Scientist: Which surface does this nanobody cover on its target, a DUF559 domain-containing protein from Sphingomonadales?

The target sequence is: MPRDLSKARELRDNLSLPEGLLWRLLKGSPDGVHFRSQHPIGDYVLDFYCAKAKVAFEIDGIAHDMGDRPERDAARDAWLKGLGIEVVRIPATDVLKSPEDVAESIVRYCKR

The starting nanobody is: EVQLVESGGGLVQAGGSLRLSCVASGITIDGDYMAWYRQPPGNERDWVATIGDTETAYADSVKGRFTVSRDNAKNTLYLQMNSLEPEDTATYYCWDLDYRIWGQGTLVTVSS

Co-folded model of the target and the binder:
């Protein structure tokens, strides 16, 4: 079965404030770099994913329901790394403080 | 011409209140991600508050004292500033993410 794209669309419609900020800056494929928001992969959903670079960007520090459990995040990151996917964590405060600079850095990272 | 124009700044004693207004023209702000930033004299610009569709976020230094809000009918973003302290002295700027524009700023001076 294909991935559940309706769940990903529903999650995009309910983005947190820092996630919504960042998505508005990334959704237009800046500098030709294409991102997915709330990208489903396996049993996980990635905040932002650049398939060309195989990098996921995760907004950190707003966890109300996710908890601050490094062991759980480490297991997910290891699983993603086994698929060749790098995980980059971005503090929510950085997005709120400097959203355009953060977006520019993300795009530049994917073009390396 | 697309413009954001801030007003409501001025001189106020510590403990006082001010309400800043940011009136948009040439665009509608309904649903836009918008924020307030401030630049203290001789310092870098700091983030103050952000408003998305329904969510808000505040810098720790202003949380509980400042409230960002929007009146779509008046096409205006507000910053209600209570319990002002001398450290709040700065030029305050309104920003609209969706149109990538800044206002010219309004000066707030808080005296002891």
């Amino acid at each position: 079965m294909p991935r559940d794209l309706s769940k990903a669309r529903e999650l995009r419609d309910n983005l947190s404030l820092p996630e919504g900020l960042l998505w508005r800056l990334l959704k237009g494929s800046p500098d030709g770099v294409h991102f997915r928001s709330q990208h489903p992969i396996g049993d996980y959903v990635l905040d932002f994913y650049c398939a060309k670079a195989k990098v996921a960007f995760e907004i950190d520090g707003i966890a109300h329901d996710m908890g601050d459990r490094p062991e759980r995040d480490a297991a997910r990151d290891a699983w993603l790394k086994g698929l060749g996917i790098e995980v980059v964590r971005i503090p929510a405060t950085d997005v709120l403080k400097s959203p355009e600079d953060v977006a520019e850095s993300i795009v530049r990272y994917c073009k390396r | 011409e697309v413009q954001l124009v801030e007003s409501g700044g001025g001189l106020v004693q510590a403990g006082g209140s001010l309400r800043l207004s940011c009136v948009a023209s040439g665009i509608t702000i309904d649903g836009d991600y918008m924020a307030w930033y401030r630049q203290p004299p001789g310092n870098e610009r700091d983030w103050v508050a952000t408003i998305g569709d329904t969510e808000t976020a505040y810098a720790d230094s202003v949380k509980g004292r400042f409230t960002v809000s929007r009146d779509n009918a008046k096409n205006t973003l507000y910053l209600q500033m209570n319990s002002l302290e001398p450290e709040d002295t700065a030029t305050y700027y309104c920003w609209d993410l969706d149109y990538r524009i800044w206002g010219q700023g309004t000066l707030v001076t808080v005296s002891s």

Colleague: A mostly helical patch of leucines bordered by charged residues. Every structure and binding outcome here is computed, not measured. Numbering is sequential along each chain, with no antibody scheme.

In the binder's CDR1 loop, Tyr33 lies against target Leu17, Gly20, Leu21 and Arg24. CDR2 covers target Leu17, Leu21 and Leu96, while framework Tyr37 and Trp47 also meet Leu96. CDR3 spans target Leu21, Leu25, Pro99 and Glu100, and its Asp98 forms a salt bridge with target Arg24.

Scientist: Call the best design so far the template. If Ala57→Tyr + Trp95→Phe goes into it, is the complex more or less stable?

Colleague: Far less stable, by prediction. Binder Ala57 rests on target Leu96, and Trp95 on target Leu21, Pro99 and Glu100. The variant has no reliable placement, so its contacts are unknown. Tyrosine may crowd one site, or phenylalanine underfill the other.

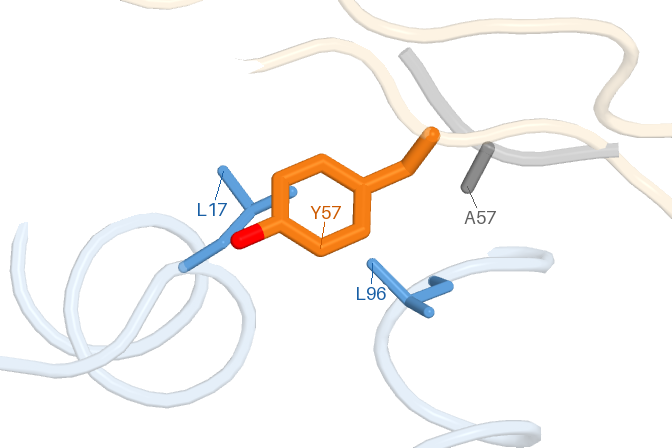
Ala57→Tyr near target Leu17 and Leu96, with the old side chain gray, the new one orange and target residues blue. Each close-up shows one of several predicted models, with close polar atoms joined by dashes; the text follows the consensus of the predictions, so the two can differ.

Scientist: Briefly, what is the expected effect of Ala57→Leu + Arg100→Trp?

Colleague: It is expected to diminish binding greatly. Binder Ala57 and Arg100 touch target Leu96 and Leu25 respectively, and with both replaced, no convincing complex emerges. Extra hydrophobic bulk seems a natural match for leucines, but perhaps one replacement doesn't fit.

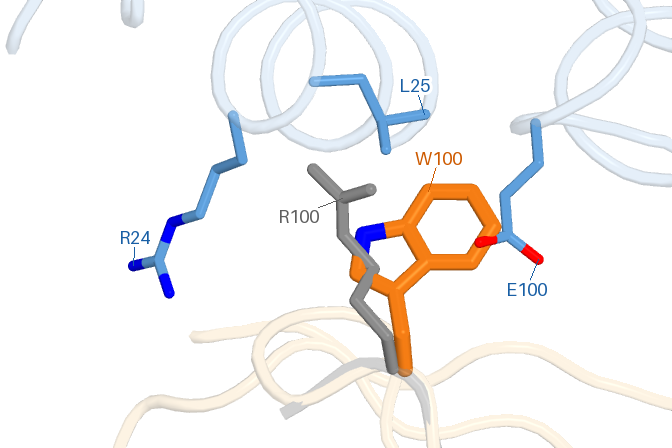
Arg100→Trp overlaid on the template's pose, near target Arg24, Leu25 and Glu100.

Scientist: Up, down or flat: how does Glu55→Gln + Ala57→Glu affect binding?

Colleague: Up, in the prediction, and this becomes the template. Binder Gln55 keeps the contact with target Leu17 and adds hydrogen bonds to the backbone of Leu15 and Leu17. Its amide can donate hydrogen bonds, which charged glutamate cannot. Binder residue 57 shifts from target Leu96 to Leu17, so either mutation could be responsible.

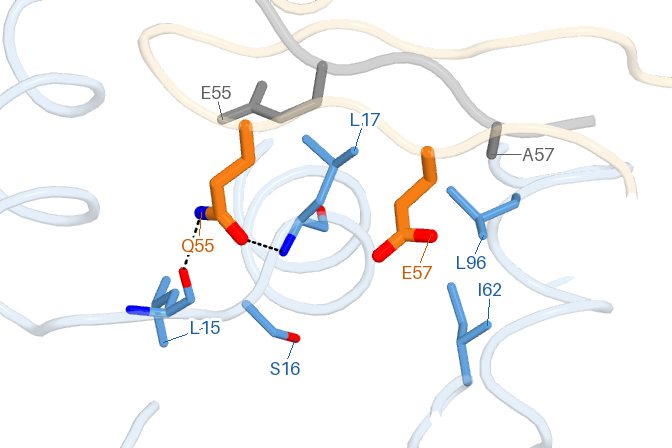
Glu55→Gln + Ala57→Glu beside target Leu15, Ser16, Leu17 and Leu96.

Scientist: In your view, does Tyr33→His + Glu57→Asp push affinity up or down?

Colleague: Predicted affinity goes far down. Binder Tyr33 and Glu57 both lean on target Leu17, with the tyrosine also covering the adjoining helix. Both replacements are shorter and may not reach, though the variant's position is too uncertain to tell.

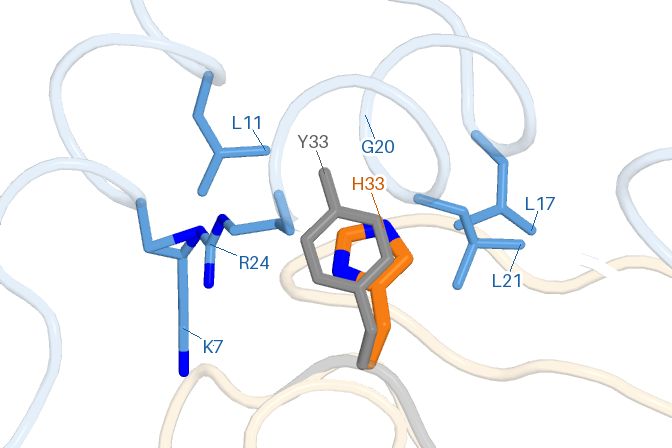
Tyr33→His overlaid on the template's pose, near target Leu17, Gly20, Leu21 and Arg24.

Scientist: Does Tyr33→Lys + Tyr99→Trp leave binding unchanged?

Colleague: No, modelled binding falls sharply, with no dependable arrangement of the pair. Binder Tyr99 only grazes target Met1 and Arg3, so I suspect the loss of Tyr33 more. Lysine removes a broad ring and would put positive charge near target Arg24.

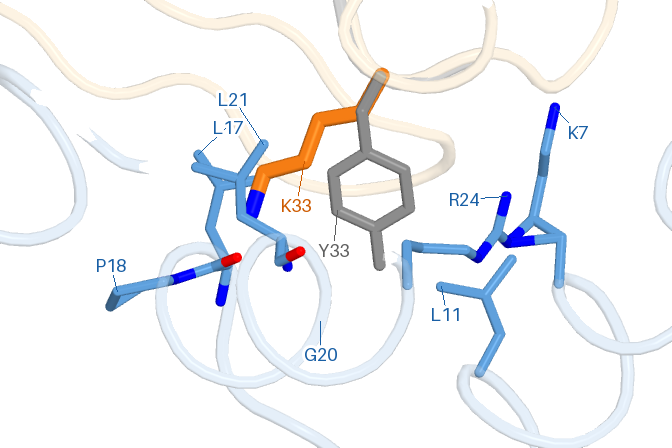
Tyr33→Lys superimposed on the template complex, near target Leu17, Leu21 and Arg24.

Scientist: Is it true that Thr50→Arg + Arg100→Asn leaves binding unaffected?

Colleague: No, it is predicted to drop steeply. Binder Thr50 sits against target Leu17, and Arg100 against target Leu25. The variant can't be placed with confidence. A long, charged residue at 50 may suit the leucine poorly, while asparagine at 100 offers less chain for packing.

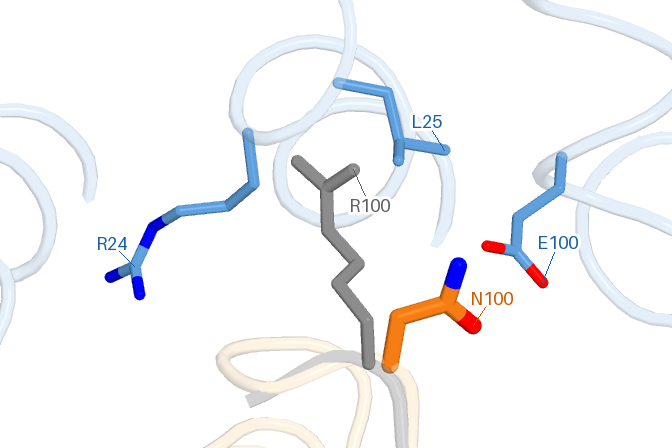
Arg100→Asn overlaid on the template's pose, near target Arg24, Leu25 and Glu100.

Scientist: With Leu97→Val in the binder, is the complex more or less stable?

Colleague: More stable, as computed, so valine joins the template. It touches the same target residues as leucine: Leu21, Arg24 and Leu25. Nearby, binder Asp98 now packs against target Arg24, and binder Arg100 hydrogen-bonds to that residue's backbone. A smaller side chain that stays hydrophobic plausibly lets CDR3 settle better against the helix.

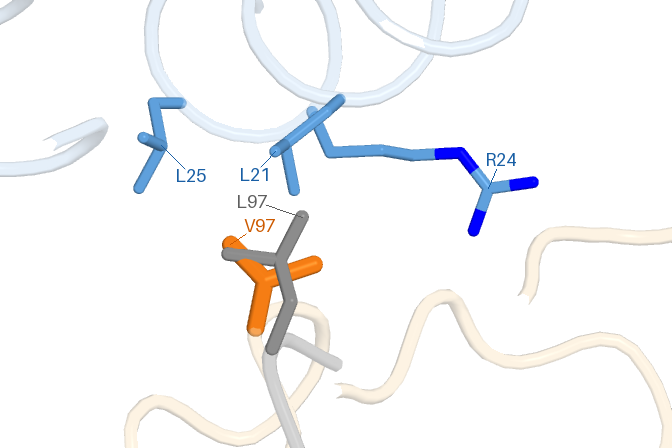
Leu97→Val beside target Leu21, Arg24 and Leu25.

Scientist: What effect should I expect from Asp30→Ser + Tyr99→Arg?

Colleague: It is expected to enhance binding, and both mutations are carried forward. Neither position holds a steady target contact before or after. Elsewhere, binder Tyr37 gains a hydrogen bond to the backbone of target Lys97, while some packing is lost, including binder Trp95 on target Leu21 and binder Val97 on target Arg24. These contacts don't clearly explain the gain.

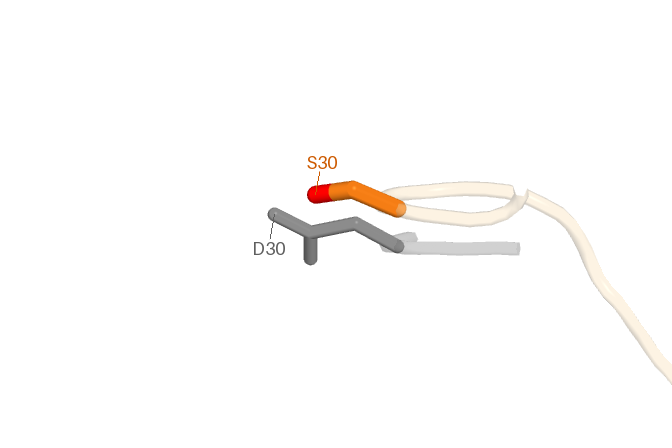
Asp30→Ser, with no target residue close enough to draw.

Scientist: Up, down or flat for Ile51→Ser + Thr56→Lys?

Colleague: Far down in predicted binding. Both CDR2 positions only brush target Leu17, before and after, so the contacts offer no explanation. The isoleucine may support the loop's own shape in a way that small, polar serine cannot.

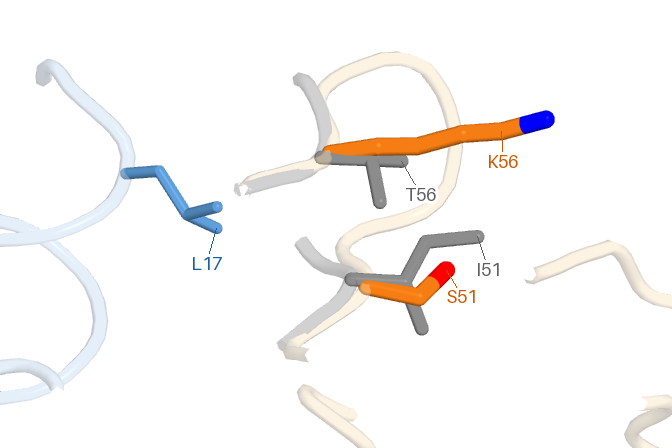
Ile51→Ser + Thr56→Lys near target Leu17, with the template laid onto the variant's pose.

Scientist: Which way do you think Thr54→Gly pushes affinity?

Colleague: Neither direction, it seems: the prediction is about the same, and the template keeps threonine. Neither residue makes a lasting contact from this CDR2 position, so removing the side chain presumably costs the interface little.

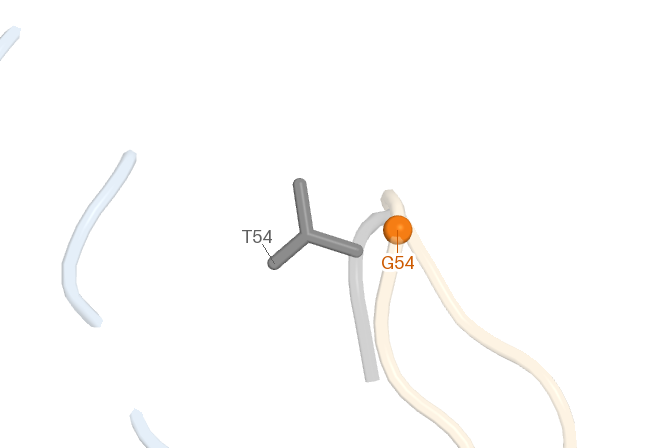
Thr54→Gly, with no target residue near enough to show.

Scientist: Does binding stay the same with Gly31→Leu + Arg100→Lys?

Colleague: No, computed binding goes down. Binder residue 31 keeps its backbone hydrogen bond to target Arg24. Lys100, however, loses arginine's bond to the Arg24 backbone and scarcely reaches target Leu25. That suggests arginine's broad guanidinium group supplies more than charge, although Leu31 may contribute to the decline.

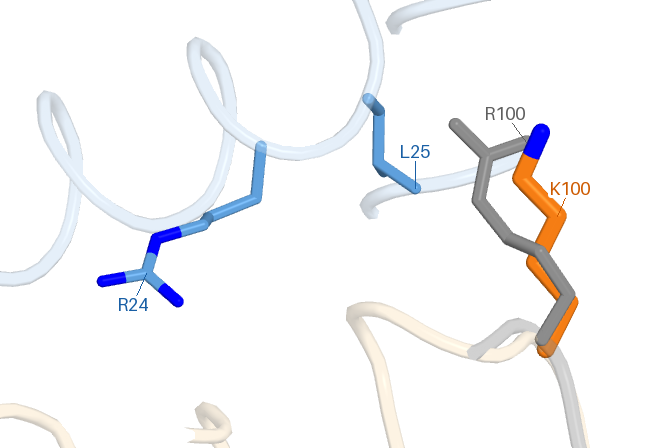
Arg100→Lys beside target Arg24 and Leu25.

Scientist: Would binding be unaffected by Asp98→Gly + Arg100→Asn?

Colleague: No, a large drop is predicted, with no trustworthy binding geometry. The template holds target Arg24 through a salt bridge from Asp98 and a bond from Arg100 to its backbone. Glycine cannot make that bridge, and asparagine may be too short to replace arginine.

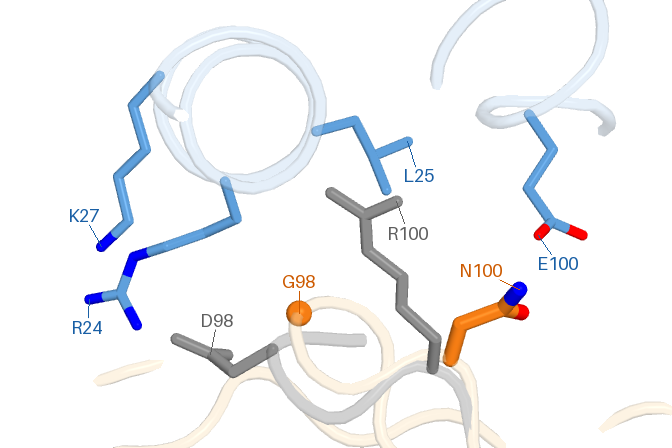
Asp98→Gly + Arg100→Asn overlaid on the template's pose, near target Arg24, Leu25 and Lys27.

Scientist: Does Gln55→Glu + Asp98→Asn make the complex more or less stable?

Colleague: Much less stable in the prediction, and its arrangement is unresolved. Both swaps preserve shape but alter charge. Glutamate at binder position 55 lacks the amide that probably bonds to the backbone of target Leu15, and neutral Asn98 cannot form a salt bridge with target Arg24. Either loss could matter.

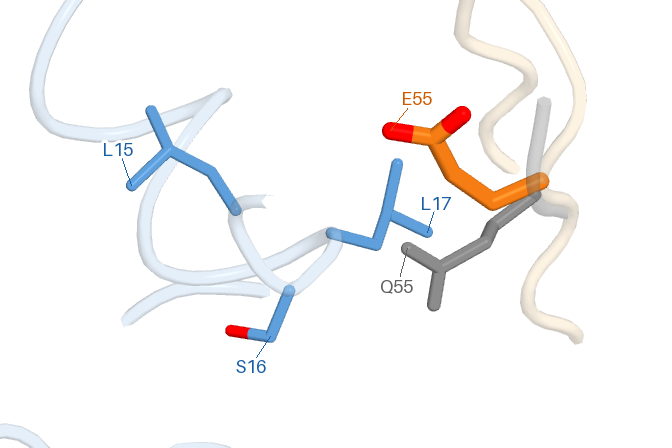
Gln55→Glu superimposed on the template complex, near target Leu15, Ser16 and Leu17.

Scientist: In short, what should Tyr33→His + Arg100→Lys do?

Colleague: It is expected to diminish binding severely, leaving no clear docking position. Histidine offers less surface than binder Tyr33 for target Leu17 and Leu21, and lysine may again lose the hold on target Arg24 and Leu25. Both mutations appear in earlier unfavorable pairs, but neither alone.

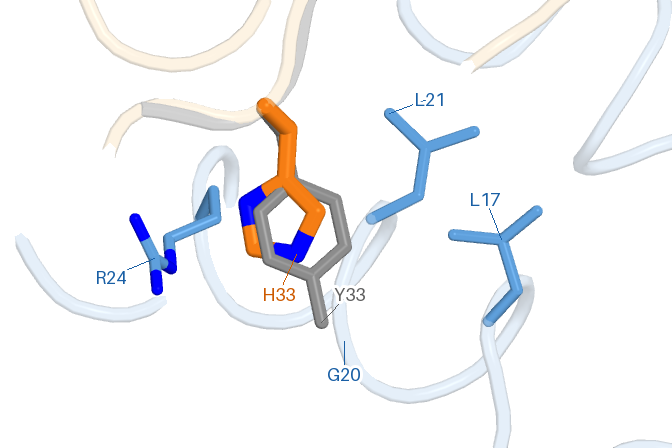
Tyr33→His overlaid on the template's pose, beside target Leu17, Gly20, Leu21 and Arg24.

Scientist: Is binding up, down or flat with Tyr33→Glu + Gly52→Phe?

Colleague: Far down, as modelled, and the new contacts can't be assigned. Glutamate might seem a partner for target Arg24, but it replaces the binder's ring with a charge beside leucines. Binder Gly52 just skims target Leu17 and may lack room for phenylalanine.

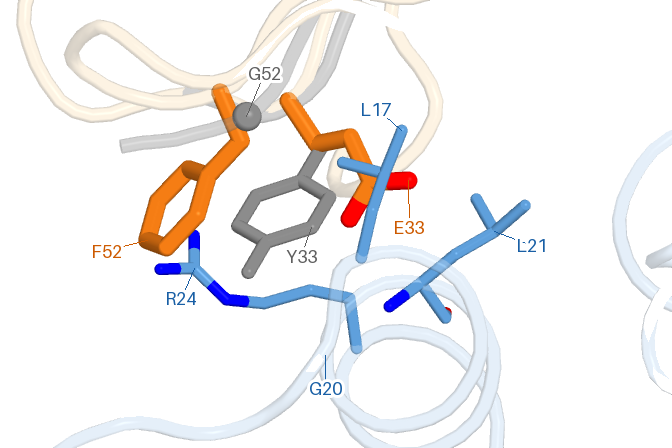
Tyr33→Glu + Gly52→Phe superimposed on the template complex, near target Leu17, Gly20, Leu21 and Arg24.

Scientist: Would you say Tyr33→Trp + Ile51→Leu moves affinity up or down?

Colleague: Down, by a wide predicted margin. Tryptophan covers the same target residues as tyrosine, while binder residue 51 loses its faint touch on target Leu17. Binder Tyr37 trades its hydrogen bond to target Lys97 for packing, and binder Glu57 loses contact with target Leu96. The larger ring may shift the interface, or leucine may reshape CDR2.

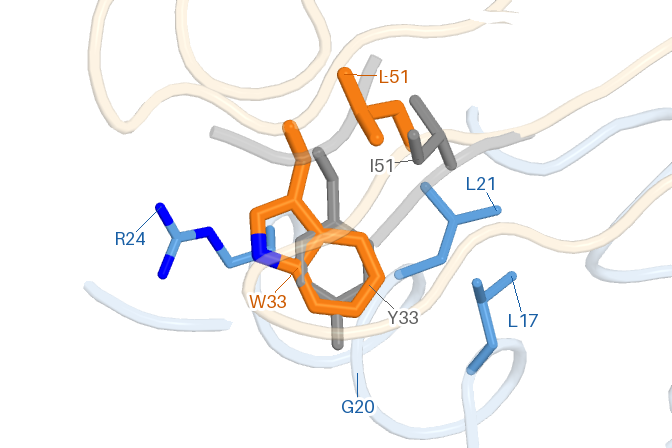
Tyr33→Trp + Ile51→Leu near target Leu17, Gly20, Leu21 and Arg24.

Scientist: Does Val97→Asn leave binding as it is?

Colleague: No, predicted binding goes down. Binder Asn97 still touches target Leu21 and Leu25 and adds a hydrogen bond to the Leu21 backbone. Binder Arg100 gains a salt bridge with target Glu100, but both it and Tyr37 lose their bonds to the target backbone, and binder Trp95 leaves target Pro99. Those losses, with the cost of burying an amide among leucines, probably outweigh the new bonds.

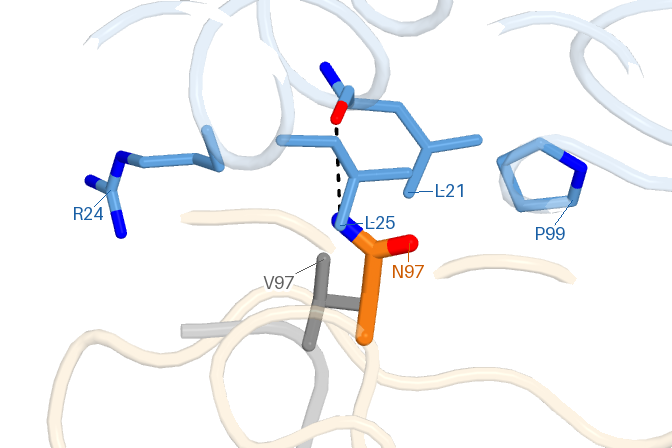
Val97→Asn among target Leu21, Arg24, Leu25 and Pro99.

Scientist: Which design comes out best overall?

Colleague: The one carrying Asp30→Ser + Glu55→Gln + Ala57→Glu + Leu97→Val + Tyr99→Arg. It is predicted to bind far better than the start, with a confidently modelled interface.

Its sequence is: EVQLVESGGGLVQAGGSLRLSCVASGITISGDYMAWYRQPPGNERDWVATIGDTQTEYADSVKGRFTVSRDNAKNTLYLQMNSLEPEDTATYYCWDVDRRIWGQGTLVTVSS

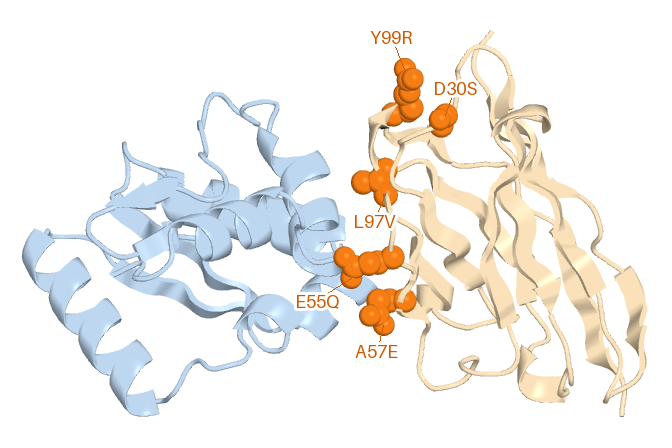
The whole final complex, with the target pale blue, the binder pale orange and side chains that differ from the start as orange spheres.

Scientist: What does this target want from a binder?

Colleague: The predictions favor closely fitted cover for its leucines: binder Tyr33 over target Leu17 and Leu21, and compact, nonpolar Val97 against target Leu21 and Leu25. Around target Arg24 they favor salt bridges from binder Asp53 and Asp98, a hydrogen bond from the Gly31 backbone, and Arg100 reaching the target backbone.

At one edge, they favor a binder amide, Gln55, by the backbone of target Leu15, with binder Thr50 and Glu57 against target Leu17. At the other, the binder's aromatic Tyr37, Trp47 and Trp95 cover the target stretch from Leu96 to Glu100.

They disfavor asparagine at binder position 97, bulky hydrophobic residues at 57, and variants that replace Tyr33, Ile51, Asp98 or Arg100. Of these warnings, only the one at 97 rests on a lone mutation; the others come from pairs, so the individual causes remain inferences.